User: How does this starting antibody Fv sit on its target, the phosphocarrier protein NPr from Lentisphaerota?

Starting design: VH: QVQLVQSGAEVKKPGASVKVSCKASGYTFTDYPMHWVRQAPGQGLEWMGYISGYDGYTKYAQNFQDRVTMTRDTSISTAYMELSRLRSDDTAVYYCARSNVKGYHITGMDYWGQGTTVTVSS VL: DIVMSQSPSSLSASVGDRVTITCKSSQSLAKVVSKINELAWYQQKPGKSPKLLIYWASKLESGVPDRFSGSGSGTDFTLTISSLQPEDFATYYCQQSYILFTFGQGTKLEIK

Target: MVTKQTTVRNAYGIHCRPSGVIAKAAQGYDGKIEIKGPDGATAHPGSVLALLGLALTCGDTVQVTVEGPNEETMCNRLIELFEANFDFQR

Predicted structure:
């Protein structure tokens, strides 16, 4: 079981587009993933709607816990996405 | 070559508005955000906000939130910054600047316009 | 809001000197996994637009002389000019892009 945290860096936070990228990255993972927001609310990353429900904004701390195959690699991949600047890439 | 060419100097009275243009060439305008940065005489650089070239999304600095409007016209590769309810302390040079990103990481403002002097006096 | 503090506010130096300018942020700029610090340095000469020198704290922008270097991470950053040239007398700004965008107040480098 691996737990890491980071700060959300995207100016508009984790809105629909970043949530879709994160959900796709977690798709089909054969293990457990938990995303925890600053108020302790949790979400499974397989749902865009659940991620949006965390209402993560720029500057918020987000925690990612992964348990399963290649858990370190999956945790790092999700942390990189949560700290990404999505609004500048087109 | 990448070039940002801004509109000419403006003289305004307090309470008026000013709209500065920034025409981009030498790159795909819609791929990069455009920032506006001002510099009062003898002072440092002050970030005002940016507009996405792609979808027109804007984010403004807190100090300007209620007075600034940034727009763009993709058909002529031009960004605009309008500042309303001008005061004498809005006298400054106003720059447009393109930012860049590599991967998901912001690198910086790699190209700047020549600046537009706005003078606010009674 | 992230505050960027530069020091010194100004300095005088001679051609050939090694010059160091510092920039401190009110909070860490480092990404956790990539370790990238979204911190840039700019040069501005009187009457001219700023010019990007360094990005990600230490990466040299294309076309910038290699006498310029950047270092640091987290909250403490340094711009170094290894052998000052006549054309390097200017004002230098750091700028964070971790949360929105904030410039330092600038450091003026003058001829001694």
């Amino acid at each position: 079981m691996v737990t890491k945290q980071t700060t959300v860096r995207n100016a508009y936070g984790i809105h629909c587009r970043p949530s879709g990228v994160i959900a796709k990255a977690a798709q089909g993972y054969d293990g457990k993933i938990e995303i925890k927001g600053p108020d302790g609310a949790t979400a499974h990353p397989g749902s865009v709607l659940a991620l949006l429900g965390l209402a993560l904004t720029c500057g918020d701390t987000v925690q990612v816990t992964v348990e399963g195959p290649n858990e370190e690699t999956m945790c790092n991949r999700l942390i990189e996405l949560f700290e990404a600047n999505f609004d500048f890439q087109r | 070559q990448v070039q940002l060419v801004q509109s000419g100097a403006e003289v305004k009275k307090p309470g008026a508005s000013v709209k500065v243009s920034c025409k981009a060439s030498g790159y795909t305008f819609t791929d990069y955000p455009m920032h506006w940065v001002r510099q009062a005489p003898g002072q440092g650089l002050e970030w005002m906000g940016y507009i996405s070239g792609y979808d027109g999304y804007t984010k403004y600095a807190q100090n300007f939130q209620d007075r600034v409007t940034m727009t763009r016209d993709t058909s002529i590769s031009t960004a605009y910054m309008e500042l309303s309810r001008l005061r004498s302390d809005d006298t400054a040079v106003y720059y447009c600047a393109r930012s860049n990103v590599k991967g998901y990481h912001i690198t910086g403002m790699d190209y700047w316009g020549q600046g537009t002097t706005v003078t606010v006096s009674s | 809001d992230i505050v960027m503090s530069q020091s010194p506010s100004s300095l005088s130096a001679s051609v050939g000197d090694r010059v160091t300018i510092t920039c401190k942020s009110s909070q860490s700029l480092a990404k956790v996994v990539s370790k990238i610090n979204e911190l840039a340095w700019y040069q501005q000469k009187p009457g001219k637009s700023p010019k990007l020198l360094i990005y990600w704290a230490s990466k040299l922008e294309s076309g910038v002389p290699d006498r310029f270097s950047g270092s640091g991470s987290g909250t403490d950053f340094t711009l170094t000019i290894s052998s000052l040239q006549p054309e390097d007398f200017a004002t230098y700004y750091c700028q964070q892009s971790y949360i929105l965008f904030t410039f330092g107040q600038g450091t003026k480098l003058e001829i001694k």

Model: The heavy chain (HC) covers the target's C-terminal loop. HC Pro33, Tyr50, Val101 and Ile106 surround target Phe88, joined by Phe101 of the light chain (LC). LC Val32 and Val33 rest against the target helix carrying Ile79 and Glu83. Numbering is sequential along each chain. All structures and binding effects here are computed, not measured.

User: What does HC Y104H + LC V32D do?

Model: Predicted affinity falls sharply, and the mutant has no reliable placement. In the template, the best design so far, HC Tyr104 in CDR-H3 touches target Ala84 and Phe86, while LC Val32 in CDR-L1 meets target Thr6 and Ile79. Aspartate may suit that partly nonpolar spot beside target Glu83 badly, but either swap could be responsible.

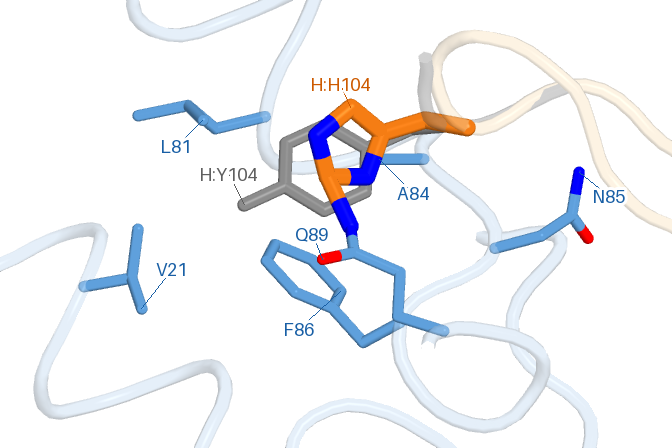
HC Y104H near target Ala84, Asn85 and Phe86, with the old side chain gray, the new one orange and target residues blue. Each close-up shows one of several predicted models, with close polar atoms joined by dashes; the text goes by what most predictions agree on, which may be fewer bonds.

User: How about HC I106L + LC S97D?

Model: The pair is predicted to be harmless, and the template stays. Leucine at HC 106 keeps isoleucine's contacts with target Asn85 and Phe88, as befits a similar hydrophobic side chain. Neither residue at LC 97, in CDR-L3, touches the target consistently.

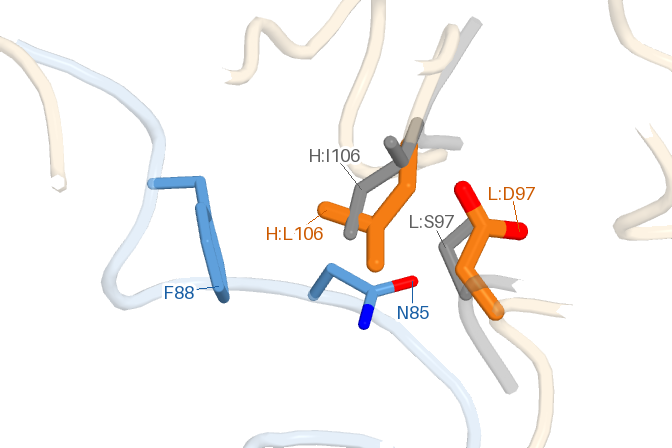
HC I106L + LC S97D with target Asn85 and Phe88.

User: And HC Y57F + HC Y104R?

Model: The predicted effect is neutral, so neither is kept. HC Phe57 in CDR-H2 still meets target Tyr12 and adds Ala11. HC Arg104 preserves the packing against target Ala84 and Phe86 and the backbone hydrogen bond to Asn85, perhaps because its long side chain stands in for the ring.

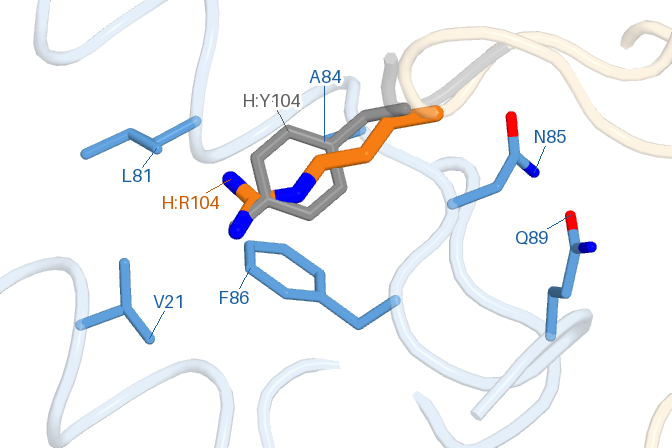
HC Y104R beside target Ala84, Asn85 and Phe86.

User: What happens with HC V101S?

Model: Predicted affinity rises, and this mutant becomes the template. The CDR-H3 valine lay against target Phe88 and Gln89, whereas serine hydrogen-bonds to Gln89 through both backbone and side chain. HC Asn100 also gains a bond to that glutamine, and HC Asp31 reaches target Arg90. A small polar residue seems to suit this polar tail.

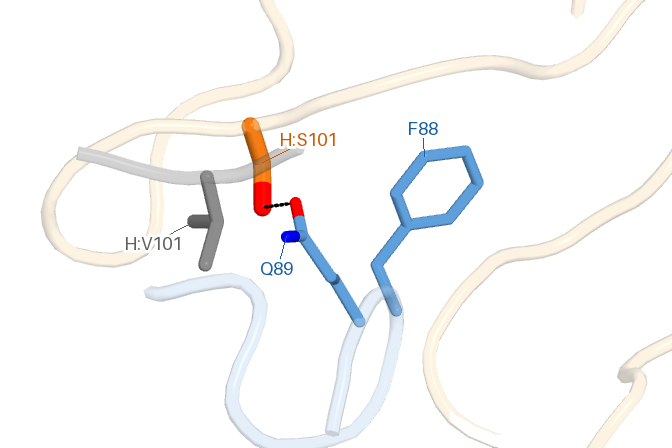
HC V101S with target Phe88 and Gln89.

User: What about HC S101V + LC V32I?

Model: It is a much poorer predicted binder, with no dependable pose, and is set aside. Restoring valine removes the hydroxyl that bonded to target Gln89. Yet the starting design docks with that valine, which points to LC Ile32 as a further problem, possibly too bulky beside target Thr6 and Ile79.

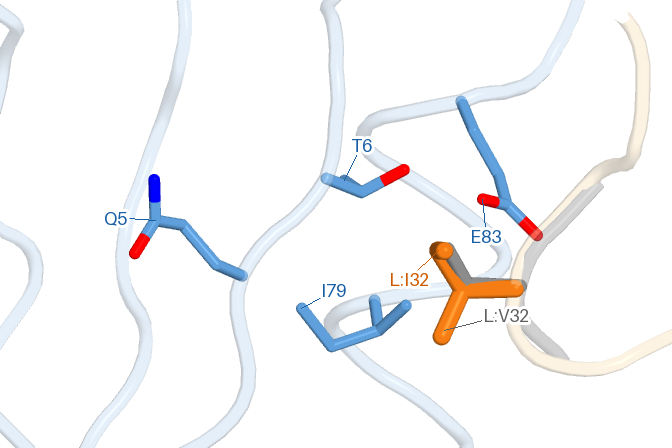
LC V32I among target Gln5, Thr6, Ile79 and Glu83.

User: And LC V32T?

Model: Predicted affinity holds about level, and the template keeps valine. Similar in shape, threonine retains the contact with target Ile79 and the backbone bond to Glu83, adding hydrogen bonds to Thr6 and the Gln5 backbone. Losses elsewhere, at target Asn85 and Arg90, may offset these gains.

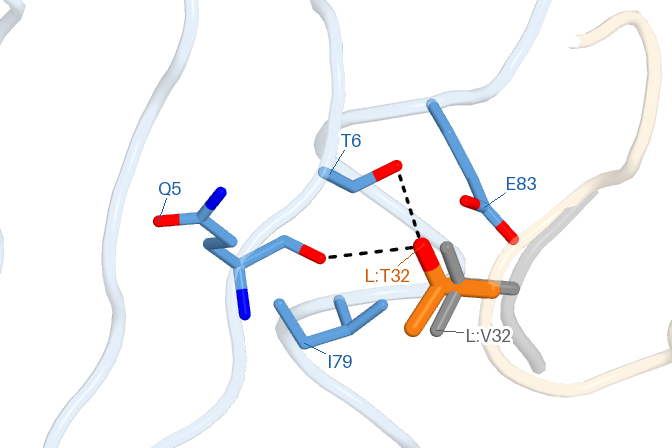
LC V32T among target Gln5, Thr6, Ile79 and Glu83.

User: How does HC S52Y + LC F101L fare?

Model: The predicted effect is strongly negative, with no clear docking, so the template stands. HC Ser52 in CDR-H2 only grazes target Tyr12, and tyrosine may not fit there. Leucine at LC 101, in CDR-L3, removes an aromatic partner of target Phe88. Their effects cannot be separated.

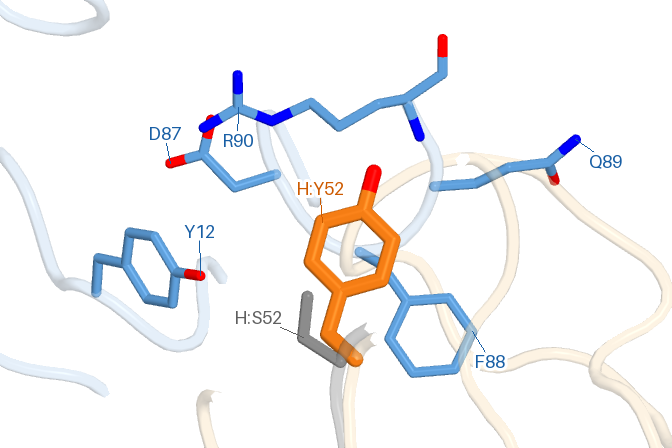
HC S52Y laid onto the template's pose, near target Tyr12, Asp87 and Phe88.

User: What does HC D55F + LC S34E do?

Model: This mutant is expected to be a far weaker binder and is dropped. It has no trustworthy pose to inspect. Phenylalanine cannot reproduce the hydrogen bond from HC Asp55 in CDR-H2 to target Tyr12. LC Ser34 in CDR-L1 brushes target Glu83, which might repel a glutamate.

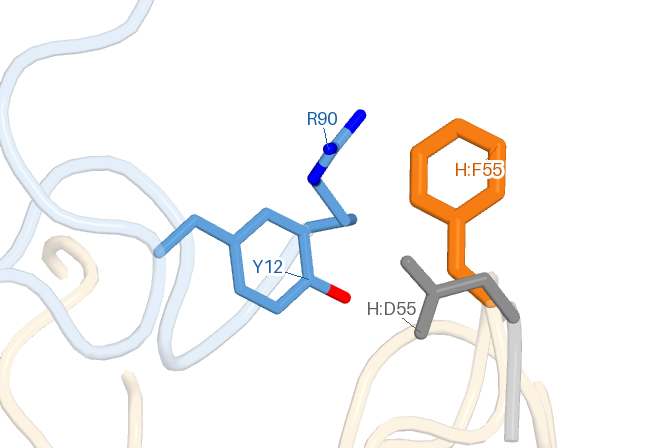
HC D55F laid onto the template's pose, with target Tyr12 and Arg90.

User: And HC N100D + HC Y104E?

Model: Predicted affinity falls, leaving the template unchanged. HC Asp100 trades a hydrogen bond to target Gln89 for a salt bridge with Arg90. HC Glu104 pairs with target Arg77, but sits near the like-charged Glu80 and loses Asn85 and Phe86. HC Tyr32 and Tyr54 lose packing on the target's tail too. The salt bridges apparently do not repay these costs.

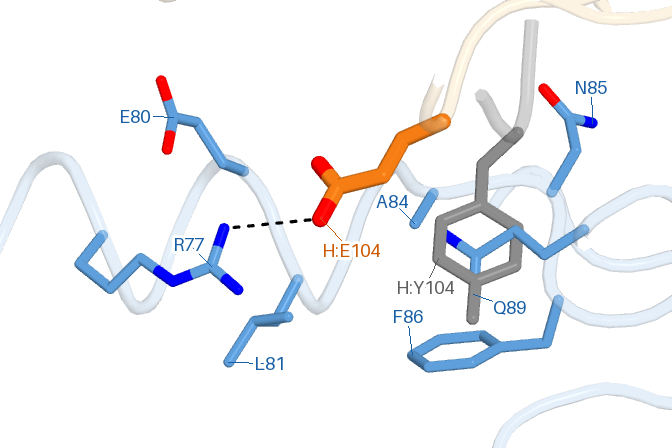
HC Y104E with target Arg77, Glu80, Ala84 and Phe86.

User: What about HC S52N + HC K102E?

Model: The pair is predicted to be helpful, and both swaps enter the template. HC Asn52 hydrogen-bonds to target Tyr12 and the Asp87 backbone, where the shorter serine hardly reached Tyr12. Neither residue at HC 102, in CDR-H3, makes a lasting contact. The new bonds are a plausible cause, though the charge reversal could contribute.

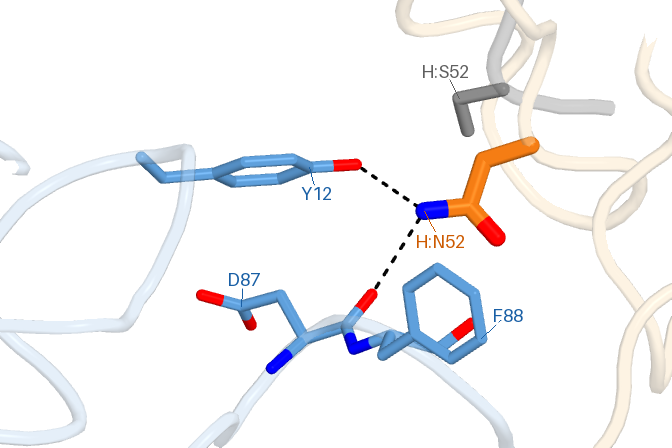
HC S52N with target Tyr12, Asp87 and Phe88.

User: How does HC Y54H + LC V33N fare?

Model: Predicted affinity drops steeply, no convincing complex emerges, and neither swap is kept. HC Tyr54 in CDR-H2 lies against target Arg90, and histidine offers a smaller ring. LC Val33 covers target Asn76, Ile79 and Glu80, a helix surface that polar asparagine may fit less well.

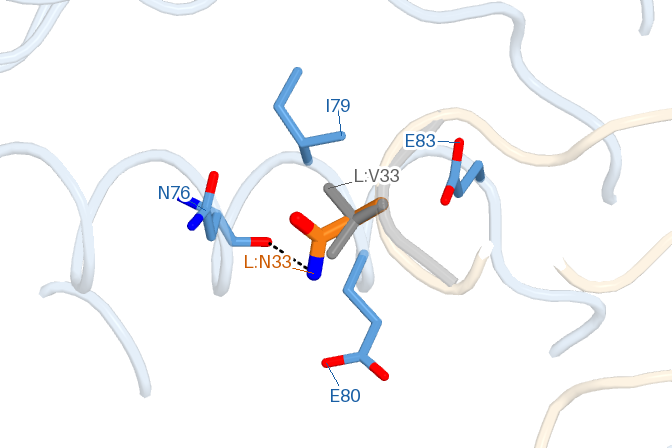
LC V33N beside target Asn76, Ile79, Glu80 and Glu83.

User: What happens with LC K31L?

Model: It is a better predicted binder and becomes the template. The CDR-L1 lysine hydrogen-bonded to target Asn85 and the Glu83 backbone, but held a positive charge near Arg9. Leucine gives up those bonds while still resting on target Arg9 and Glu83. Relief of repulsion probably outweighs the lost bonds and some lost HC contacts with the tail.

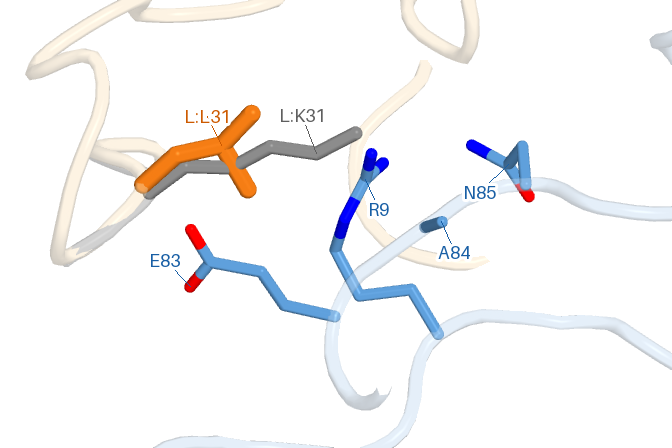
LC K31L with target Arg9, Glu83 and Asn85.

User: And HC Y104I + LC F101D?

Model: This pair is predicted to be very harmful, so the template stays. HC Ile104 touches only target Glu80, abandoning Ala84, Phe86, Gln89 and the backbone bond to Asn85. LC Asp101 loses target Phe88, as does HC Tyr50. A carboxylate is probably a poor neighbour for that ring, though both swaps remove aromatic packing.

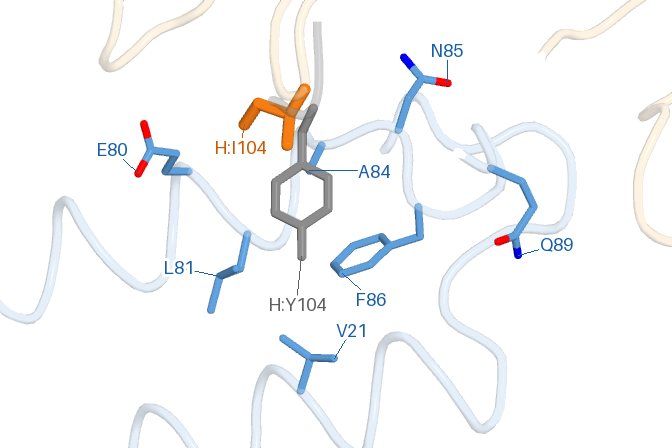
HC Y104I with target Glu80, Ala84, Asn85 and Phe86.

User: What does HC I106S + LC E38L do?

Model: The predicted effect is strongly positive, and both swaps are carried forward. HC Ser106 keeps target Phe88 but lets go of Asn85. In CDR-L1, LC Leu38 only skims target Arg9, with which glutamate formed a salt bridge. These local losses do not explain the gain. The interface may settle differently, since HC Tyr50, Lys59 and Ser99 gain packing on target Asp87, Tyr12 and Phe88, respectively.

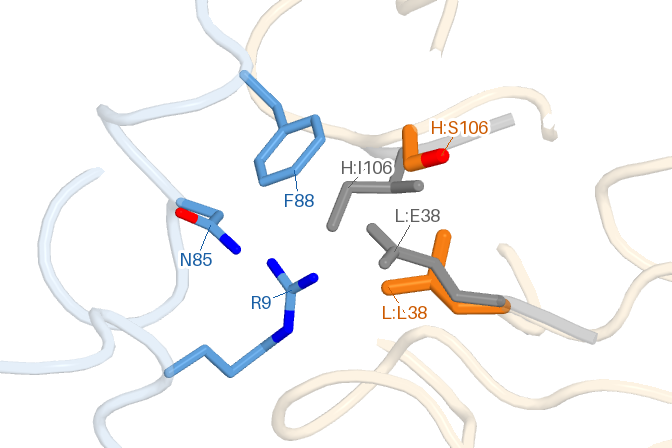
HC I106S + LC E38L with target Arg9, Asn85 and Phe88.

User: How about HC P33K + LC L31N?

Model: The mutant is expected to be a much weaker binder, cannot be placed reliably, and is not kept. Lysine replaces HC Pro33 in CDR-H1, potentially bringing bulk and charge against target Phe88. Asparagine may also weaken the packing of LC Leu31 on target Arg9 and Glu83.

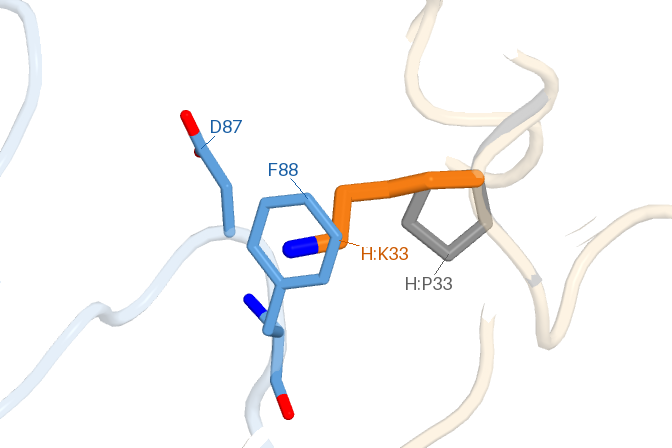
HC P33K laid onto the template's pose, near target Asp87 and Phe88.

User: Which design is best overall?

Model: It carries HC S52N + V101S + K102E + I106S and LC K31L + E38L, and is a far better predicted binder than the start, with a confidently modelled interface.

Final design: VH: QVQLVQSGAEVKKPGASVKVSCKASGYTFTDYPMHWVRQAPGQGLEWMGYINGYDGYTKYAQNFQDRVTMTRDTSISTAYMELSRLRSDDTAVYYCARSNSEGYHSTGMDYWGQGTTVTVSS VL: DIVMSQSPSSLSASVGDRVTITCKSSQSLALVVSKINLLAWYQQKPGKSPKLLIYWASKLESGVPDRFSGSGSGTDFTLTISSLQPEDFATYYCQQSYILFTFGQGTKLEIK

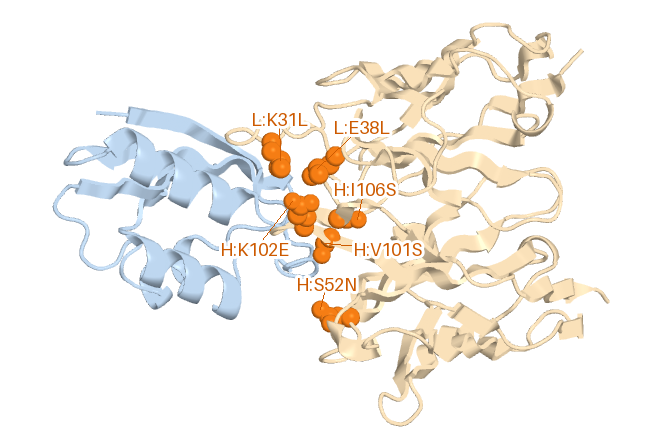
The final complex, with the target pale blue, the binder pale orange and side chains that differ from the start as orange spheres.

User: What does this target want from a binder?

Model: The predictions favor enclosing target Phe88 with rings, from HC Pro33, His35 and Tyr50 and LC Phe101, alongside small serines at HC 99, 101 and 106. At HC 104 they favor tyrosine and tolerate arginine, both of which cover target Ala84 and Phe86 and keep the backbone bond to Asn85.

Along the target helix, they favor compact residues: valine or threonine at LC 32 and valine at LC 33, touching target Ile79 while their backbones bond to Glu83. Beside target Arg9, leucine is preferred to lysine at LC 31. HC Asn52, Glu102 and Ser106 and LC Leu38 have support only from paired swaps, and the HC Asn52 bonds do not appear in the final interface.

The predictions argue against extra bulk at LC 32 and, less certainly because those swaps came in pairs, against charges beside target Phe88, acids near target Glu80 and Glu83, and giving up aromatic packing for salt bridges.